# An antibody Fv against a loop and helix of a nuclear receptor domain-containing protein

The binder covered an extended loop and a neighbouring, strongly basic helix on the target, a nuclear receptor domain-containing protein from Euteleostomi. All structures and binding changes described here were computational predictions, and none was observed experimentally.

Target sequence: EDLDELCPVCGDKVSGYHYGLLTCESCKGFFKRTVQNNKRYTCIENQNCQIDKTQRKRCPYCRFQKCLSVGMKLEVQCQCSSS

Starting antibody Fv: VH: DVQLQESGPSLVKPSQTLSLTCSVTGDSLSKINISWIRKFPGNRLEYMGYVNLGGNAAYNPSLKSRISITRDTSKNQYYLDLNSVTTEDTATYYCANLNGKYWGQGTLVTVSA VL: DIVLTQSPATLSVTPGNSVSLSCRASQSADEALHWYQQKSHESPRLLIKYAGELASGIPSRFSGSGSGTDFTLSINSVETEDFGMYFCQQAFLATRTFGGGTKLEIK

Folding the sequences together gives this model.
Amino acid sequence: EDLDELCPVCGDKVSGYHYGLLTCESCKGFFKRTVQNNKRYTCIENQNCQIDKTQRKRCPYCRFQKCLSVGMKLEVQCQCSSS
Amino acid sequence: DVQLQESGPSLVKPSQTLSLTCSVTGDSLSKINISWIRKFPGNRLEYMGYVNLGGNAAYNPSLKSRISITRDTSKNQYYLDLNSVTTEDTATYYCANLNGKYWGQGTLVTVSA
Amino acid sequence: DIVLTQSPATLSVTPGNSVSLSCRASQSADEALHWYQQKSHESPRLLIKYAGELASGIPSRFSGSGSGTDFTLSINSVETEDFGMYFCQQAFLATRTFGGGTKLEIK
């Protein structure tokens, strides 16, 4: 894997292949927690908040929407072969 | 500028429905999402819920069985209905936009037999 | 839900001194934590948004810091108009919550 690339969600350094593409560790964790815990967010502004390394923690709604828009998705593991 | 004002009865009897209106005036009316917040005696604030411009609402779980927040965009009005009130619902009720920049002046509602 | 615990409940201060108010969250609110002031017979006023950004029109003696679960509102050189209630609010989850408040009063 190429760890020199920048996370397509926030521009932080990529840590690996997560949920369908190369992302940083922070966005991996955020996406995991959102999906696994069925978290619901609301944007208090206009649903166009800037998501970068310094501001990604301000609006979870816009961060999650950007995760989806760049192609992050829950990985499906085959139940017949286990991990 | 945007201005918000709550209106409705100041006295409601137990078991009835509390119904309040938030009227919105000002320059950018089409961009306002409205929350309802109440302040109890003793200065505790409780976020009740909101409705967005698409008509989708989210509610405080402790109120979810009793609360409805709706809107009429043609009148720039937003509505709070709280069913089956008790004396513990006595509070000052505010409407505010989602980012908290604009608040109404608040209206005291007393629930008393 | 995210529970916010504010401390102290009451803070007595002589004007001119500086104070810090604490807000602790039961789980991470990232930076989606806001501070409001409410004086007697007034509506709440937004002071700090996103943990550390000063809201429009708010004097620079107010500042905020923190991320995750621990947040602080600081008032440098308290003025007499600053006395009143202070509330933190998380807007990280759609089910927003307020802290219990800190009363700032004259010593």

Residues are numbered sequentially along each chain, not by an antibody convention. The target loop ran from Lys39 to Gln47, and the helical surface included Lys57, Arg58, Pro60 and Arg63. Each variant was made from, and compared with, the best design so far, called the template.

## Light-chain contacts near Lys57 and Arg58

The first variant changed light-chain glutamate 31 to leucine in CDR-L1. The glutamate lay against target Lys57, and their backbones were hydrogen-bonded. With this substitution, the predicted verdict for binding was impairment. Leucine kept both interactions and also reached target Arg58, but the added packing probably did not repay the loss of negative charge beside two basic residues.

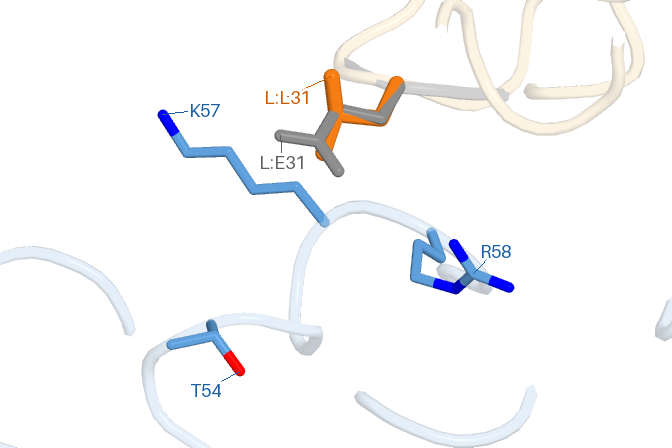
Light-chain glutamate 31 (old side chain, gray) to leucine (new side chain, orange), with target Thr54, Lys57 and Arg58 in blue. Each close-up shows one of several predicted models, with close polar atoms joined by dashes; some don't hold up in repeat predictions, and the text doesn't count them.

In CDR-L2, light-chain tyrosine 50 was changed to glycine. The tyrosine rested on target Ile44 and Arg58 and hydrogen-bonded to Glu45. Carrying glycine, the antibody was predicted to be a far weaker binder than the template. It could not be placed reliably on the target, presumably because a side chain bridging loop and helix was gone.

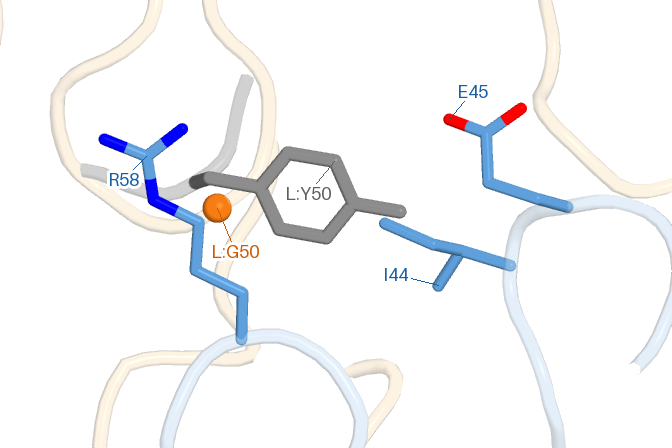
Light-chain tyrosine 50 to glycine, with target Ile44, Glu45 and Arg58.

The same bridging residue, light-chain tyrosine 50, was next changed to histidine. Following this substitution, the antibody was expected to bind far less tightly. Its position on the target was again uncertain, suggesting that a shorter polar ring could not substitute for the phenol.

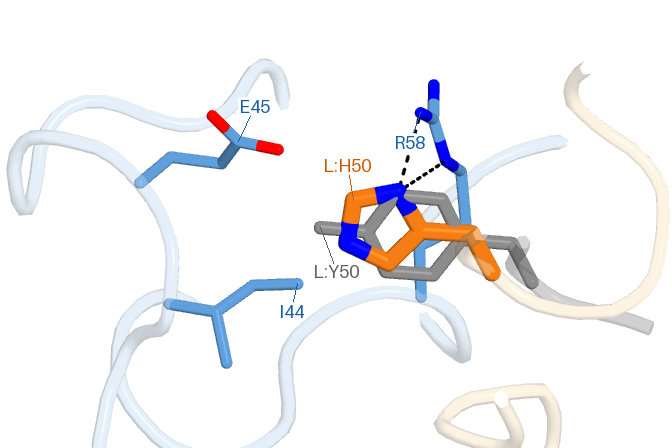
Light-chain tyrosine 50 to histidine, with target Ile44, Glu45 and Arg58.

## CDR-H2 beside the target loop

Heavy-chain tyrosine 50, which lay against target Thr42 and hydrogen-bonded to it, was changed to isoleucine. The computed result was a large impairment of binding. Isoleucine made no lasting contact with the target, and heavy-chain Asn99 lost its hydrogen bond to target Glu45. The tyrosine's reach and hydroxyl may have helped hold the loop in place.

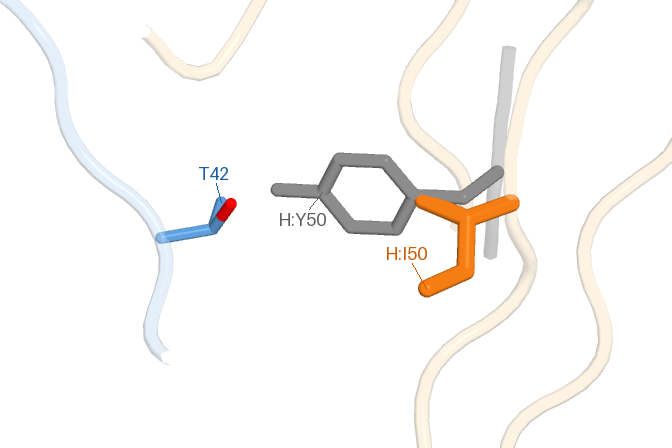
Heavy-chain tyrosine 50 to isoleucine, with target Thr42.

Heavy-chain alanine 58, which had no consistent contact with the target, was changed to histidine. With histidine there, the antibody was predicted to be a stronger binder, and this variant became the template. Histidine had no consistent contact either, so the contacts did not explain the gain.

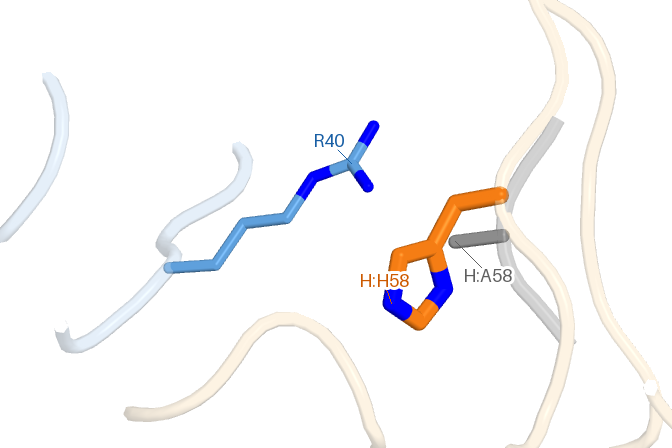
Heavy-chain alanine 58 to histidine, with target Arg40.

## Contacts across the loop and helix

In CDR-L3, light-chain leucine 93 was changed to serine. The leucine nestled against target Lys39 and Tyr41. After this substitution, the antibody was modelled as binding far less tightly. No dependable binding arrangement emerged. Serine was probably too small and polar to cover the tyrosine ring and the hydrocarbon part of the lysine.

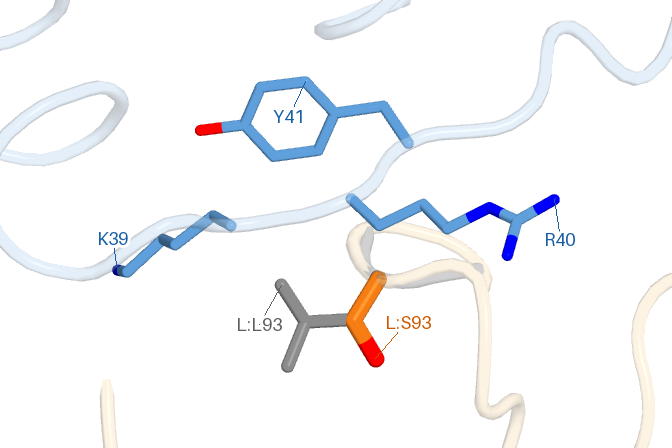
Light-chain leucine 93 to serine, laid onto the earlier design's pose, with target Lys39, Arg40 and Tyr41.

Light-chain aspartate 30, a CDR-L1 residue touching target Lys57, was changed to serine. The predicted effect on binding was a severe impairment. The complex had no well-defined geometry. Although the aspartate had formed no salt bridge, its charge may have attracted the basic helix.

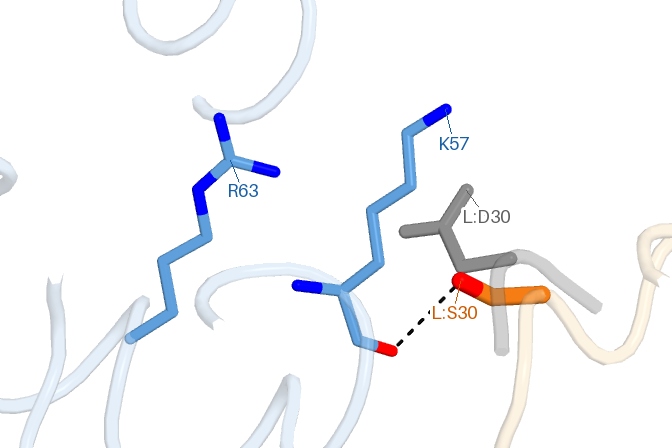
Light-chain aspartate 30 to serine, with target Lys57 and Arg63.

The substitution of light-chain tyrosine 50 to histidine was repeated on the template containing heavy-chain His58, where the tyrosine hydrogen-bonded to target Glu45 and leaned on Arg58. This variant was computed to be a far weaker binder. Histidine touched target Ile44 and Arg58, and light-chain Glu31 also reached Arg58. However, both position 50 and heavy-chain Asn99 lost their hydrogen bonds to Glu45, which the packing apparently could not offset.

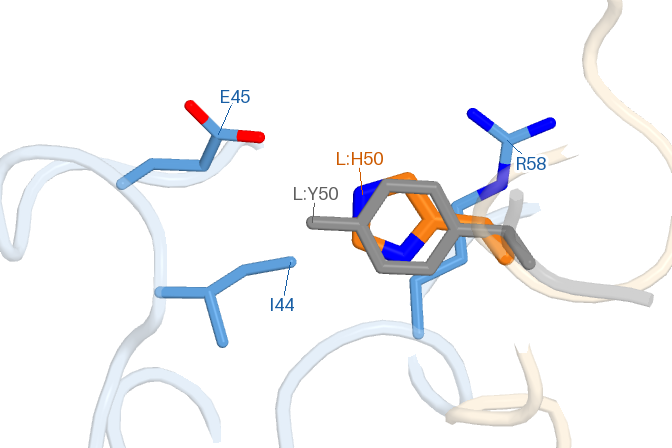
Light-chain tyrosine 50 to histidine in the heavy-chain His58 background, with target Ile44, Glu45 and Arg58.

Light-chain alanine 91, which only grazed target Thr42 and Ile44, was changed to proline. Following the substitution, binding was expected to be much less tight. No reliable placement was found. Proline restricts the backbone and removes its amide hydrogen, so it may have distorted CDR-L3, whose next residues held the target loop.

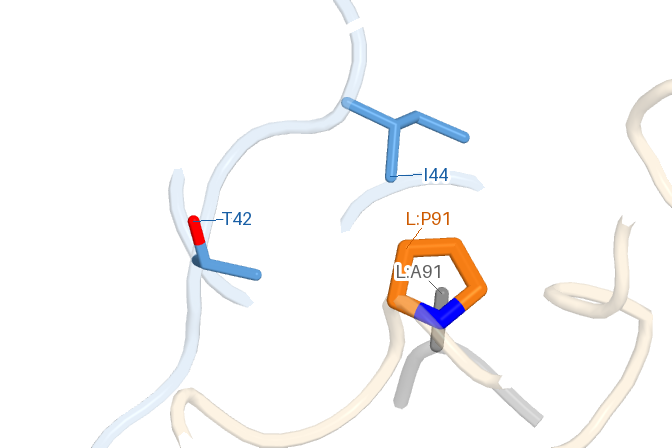
Light-chain alanine 91 to proline, with target Thr42 and Ile44.

In CDR-H3, heavy-chain asparagine 99 was changed to histidine. The asparagine sat against target Ile44 and hydrogen-bonded to Glu45. The modelled verdict for binding was a large impairment. Histidine preserved both interactions and added a hydrogen bond to the Ile44 backbone, so the contacts alone did not account for the result. A ring may have fitted less comfortably than the compact amide.

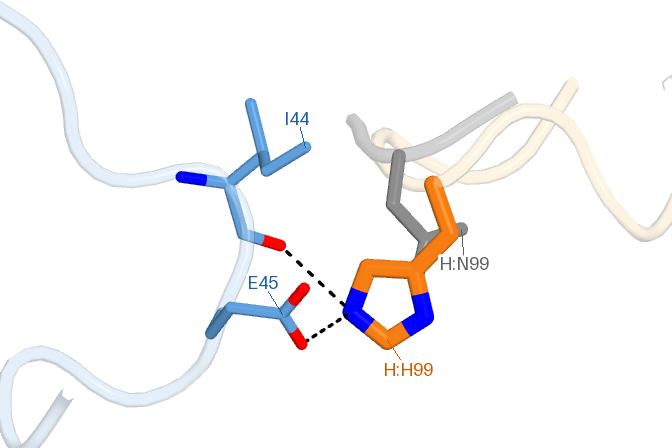
Heavy-chain asparagine 99 to histidine, with target Ile44 and Glu45.

Another variant changed light-chain tyrosine 50, the partner of target Glu45 and Arg58, to glutamine. Carrying glutamine, the antibody was predicted to be much weaker than the template. Its binding position was unresolved. Glutamine can donate hydrogen bonds, but probably lacked the broad, rigid face needed against the arginine.

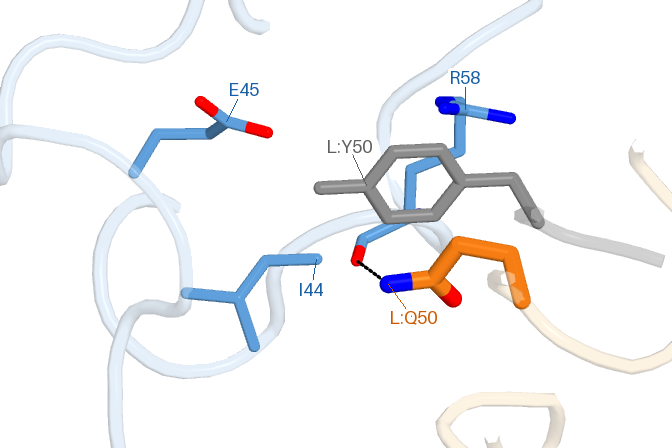
Light-chain tyrosine 50 to glutamine, with target Ile44, Glu45 and Arg58.

Light-chain tyrosine 50, with those same contacts, was also changed to tryptophan. After this substitution, the antibody was computed to bind far less tightly and took up no dependable position. Aromatic character alone seemed insufficient, since indole is wider than phenol and places its hydrogen-bond donor differently.

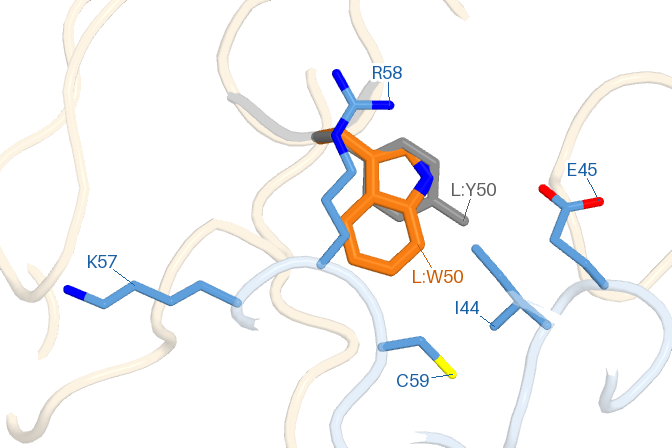
Light-chain tyrosine 50 to tryptophan, laid onto the earlier design's pose, with target Ile44, Glu45, Lys57, Arg58 and Cys59.

The next variant changed light-chain tyrosine 50 to leucine, again beside target Glu45 and Arg58. The predicted outcome was a large impairment of binding, with no trustworthy model of the complex. Together, the substitutions here suggested that the site needed tyrosine's particular combination of length, flat ring and terminal hydroxyl.

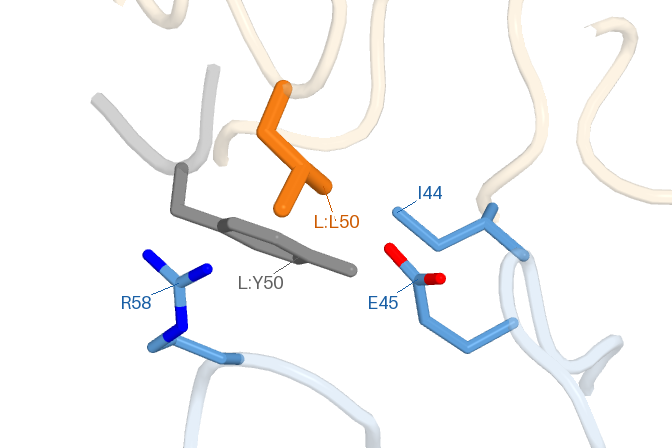
Light-chain tyrosine 50 to leucine, with target Ile44, Glu45 and Arg58.

Light-chain aspartate 30, adjoining target Lys57, was then changed to tryptophan. This antibody was expected to be a weaker binder than the template. The indole spread across target Phe30, Lys57, Pro60 and Arg63, while light-chain Leu93 lost contact with target Lys39. As with serine, the missing charge was a plausible cause, and the extra packing may have partly compensated.

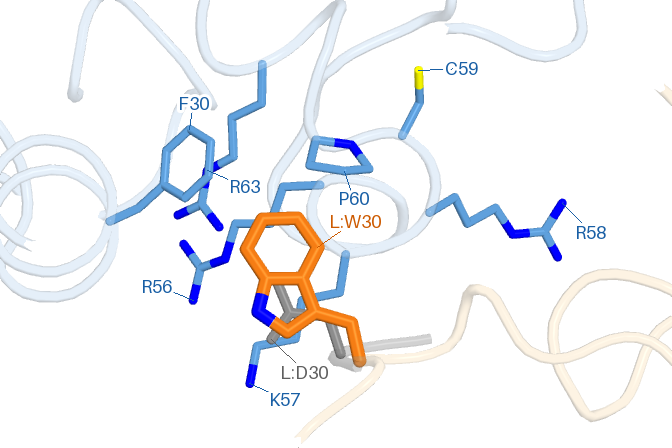
Light-chain aspartate 30 to tryptophan, with target residues including Phe30, Lys57, Pro60 and Arg63.

## The heavy chain around Ile44, Glu45 and Asn46

Heavy-chain leucine 98, which pressed against target Ile44 from CDR-H3, was changed to glycine. Following this substitution, the antibody was predicted to bind more tightly, and the variant became the template. Glycine scarcely reached Ile44, but heavy-chain Asn99 gained a backbone-to-backbone hydrogen bond with that residue and packed against Glu45. Heavy-chain Leu53 also met target Asn46. Packing was lost between heavy-chain Tyr50 and target Thr42, and between light-chain Ala94 and target Tyr41. Less bulk, or a more flexible backbone, probably let the target loop settle closer to CDR-H3.

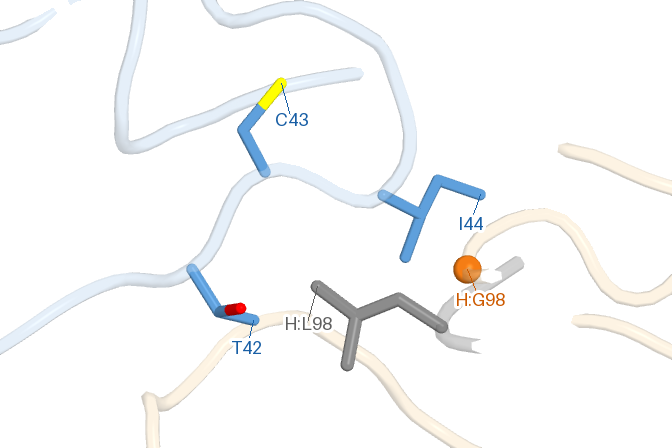
Heavy-chain leucine 98 to glycine, with target Thr42, Cys43 and Ile44.

In CDR-H2, heavy-chain leucine 53, now touching target Asn46, was changed to phenylalanine. The computed verdict was essentially no change in binding, and the template was retained. Phenylalanine kept the Asn46 contact, and light-chain Lys49 formed a salt bridge with target Glu45, without evident benefit. The position appeared to tolerate either hydrophobic side chain.

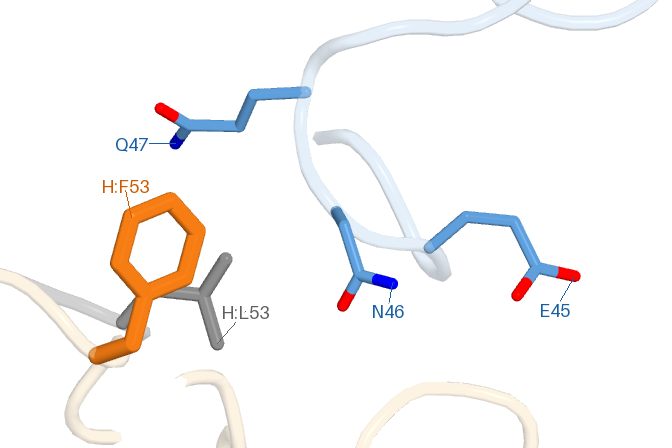
Heavy-chain leucine 53 to phenylalanine, with target Glu45, Asn46 and Gln47.

Heavy-chain asparagine 99 was changed to tyrosine. In this template, the asparagine packed against target Ile44 and Glu45 and hydrogen-bonded to both, pairing backbone to backbone with Ile44. Carrying tyrosine, the antibody was predicted to be a weaker binder. The packing remained, but both hydrogen bonds disappeared. Target Ile44 gained contacts with light-chain Ala91 and Arg96 and lost one with light-chain Tyr50. As with histidine, a ring seemed less suitable here than the small amide.

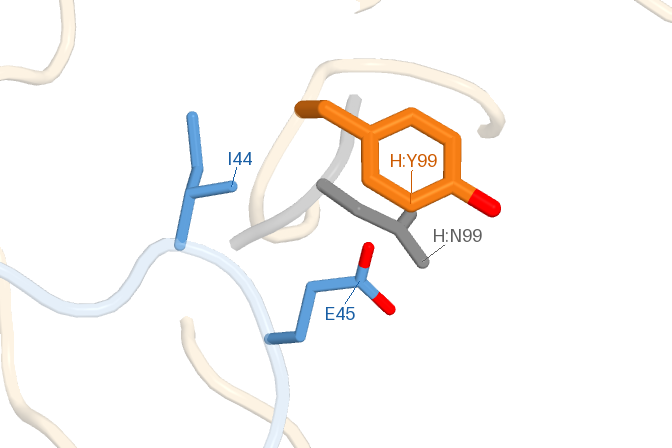
Heavy-chain asparagine 99 to tyrosine, with target Ile44 and Glu45.

## The complete interface

The best design carried two heavy-chain substitutions, alanine 58 to histidine and leucine 98 to glycine. It was predicted to bind far better than the starting antibody, and its interface was modelled with confidence.

Final antibody Fv: VH: DVQLQESGPSLVKPSQTLSLTCSVTGDSLSKINISWIRKFPGNRLEYMGYVNLGGNAHYNPSLKSRISITRDTSKNQYYLDLNSVTTEDTATYYCANGNGKYWGQGTLVTVSA VL: DIVLTQSPATLSVTPGNSVSLSCRASQSADEALHWYQQKSHESPRLLIKYAGELASGIPSRFSGSGSGTDFTLSINSVETEDFGMYFCQQAFLATRTFGGGTKLEIK

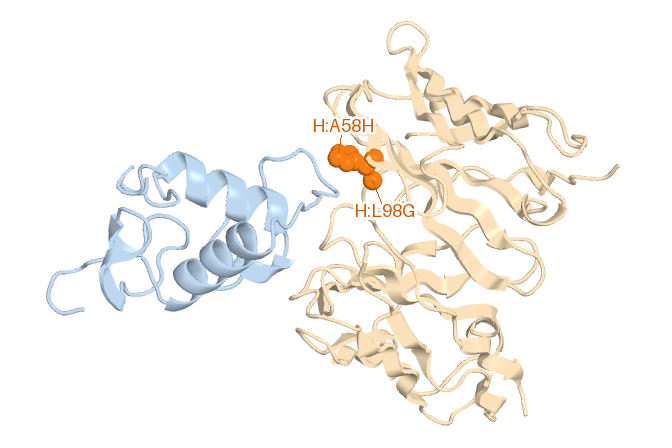
The final complex, with the target in pale blue, the binder in pale orange and the side chains that differ from the start as orange spheres.

On the target loop, the predictions favored hydrophobic cover for Lys39 and Tyr41, supplied by light-chain Leu93, with light-chain Phe92 spanning target Tyr41 and Pro60. Target Thr42 took hydrogen bonds from heavy-chain Tyr50 and light-chain Arg96, while light-chain Ala94 paired with the backbone of target Arg40. At target Ile44 and Glu45, the preferred arrangement was a compact amide at heavy-chain position 99 with glycine before it. Heavy-chain position 53 accepted leucine or phenylalanine, and histidine was favored at heavy-chain position 58 for reasons that remained unclear.

On the helix, the predictions favored acidic light-chain residues, with Asp30 and Glu31 beside target Lys57. Light-chain Glu53, which was not varied, formed a salt bridge with target Arg58. Light-chain position 50 called for tyrosine, which in the final model linked target Ile44 and Arg58 without its earlier hydrogen bond to Glu45.

The changes to avoid, according to the predictions, were replacing the tyrosine at position 50 of either chain, neutralizing the CDR-L1 acids, shrinking light-chain Leu93 to serine, and placing proline at light-chain position 91 or a ring at heavy-chain position 99. Additional contacts alone were a poor guide to stronger predicted binding.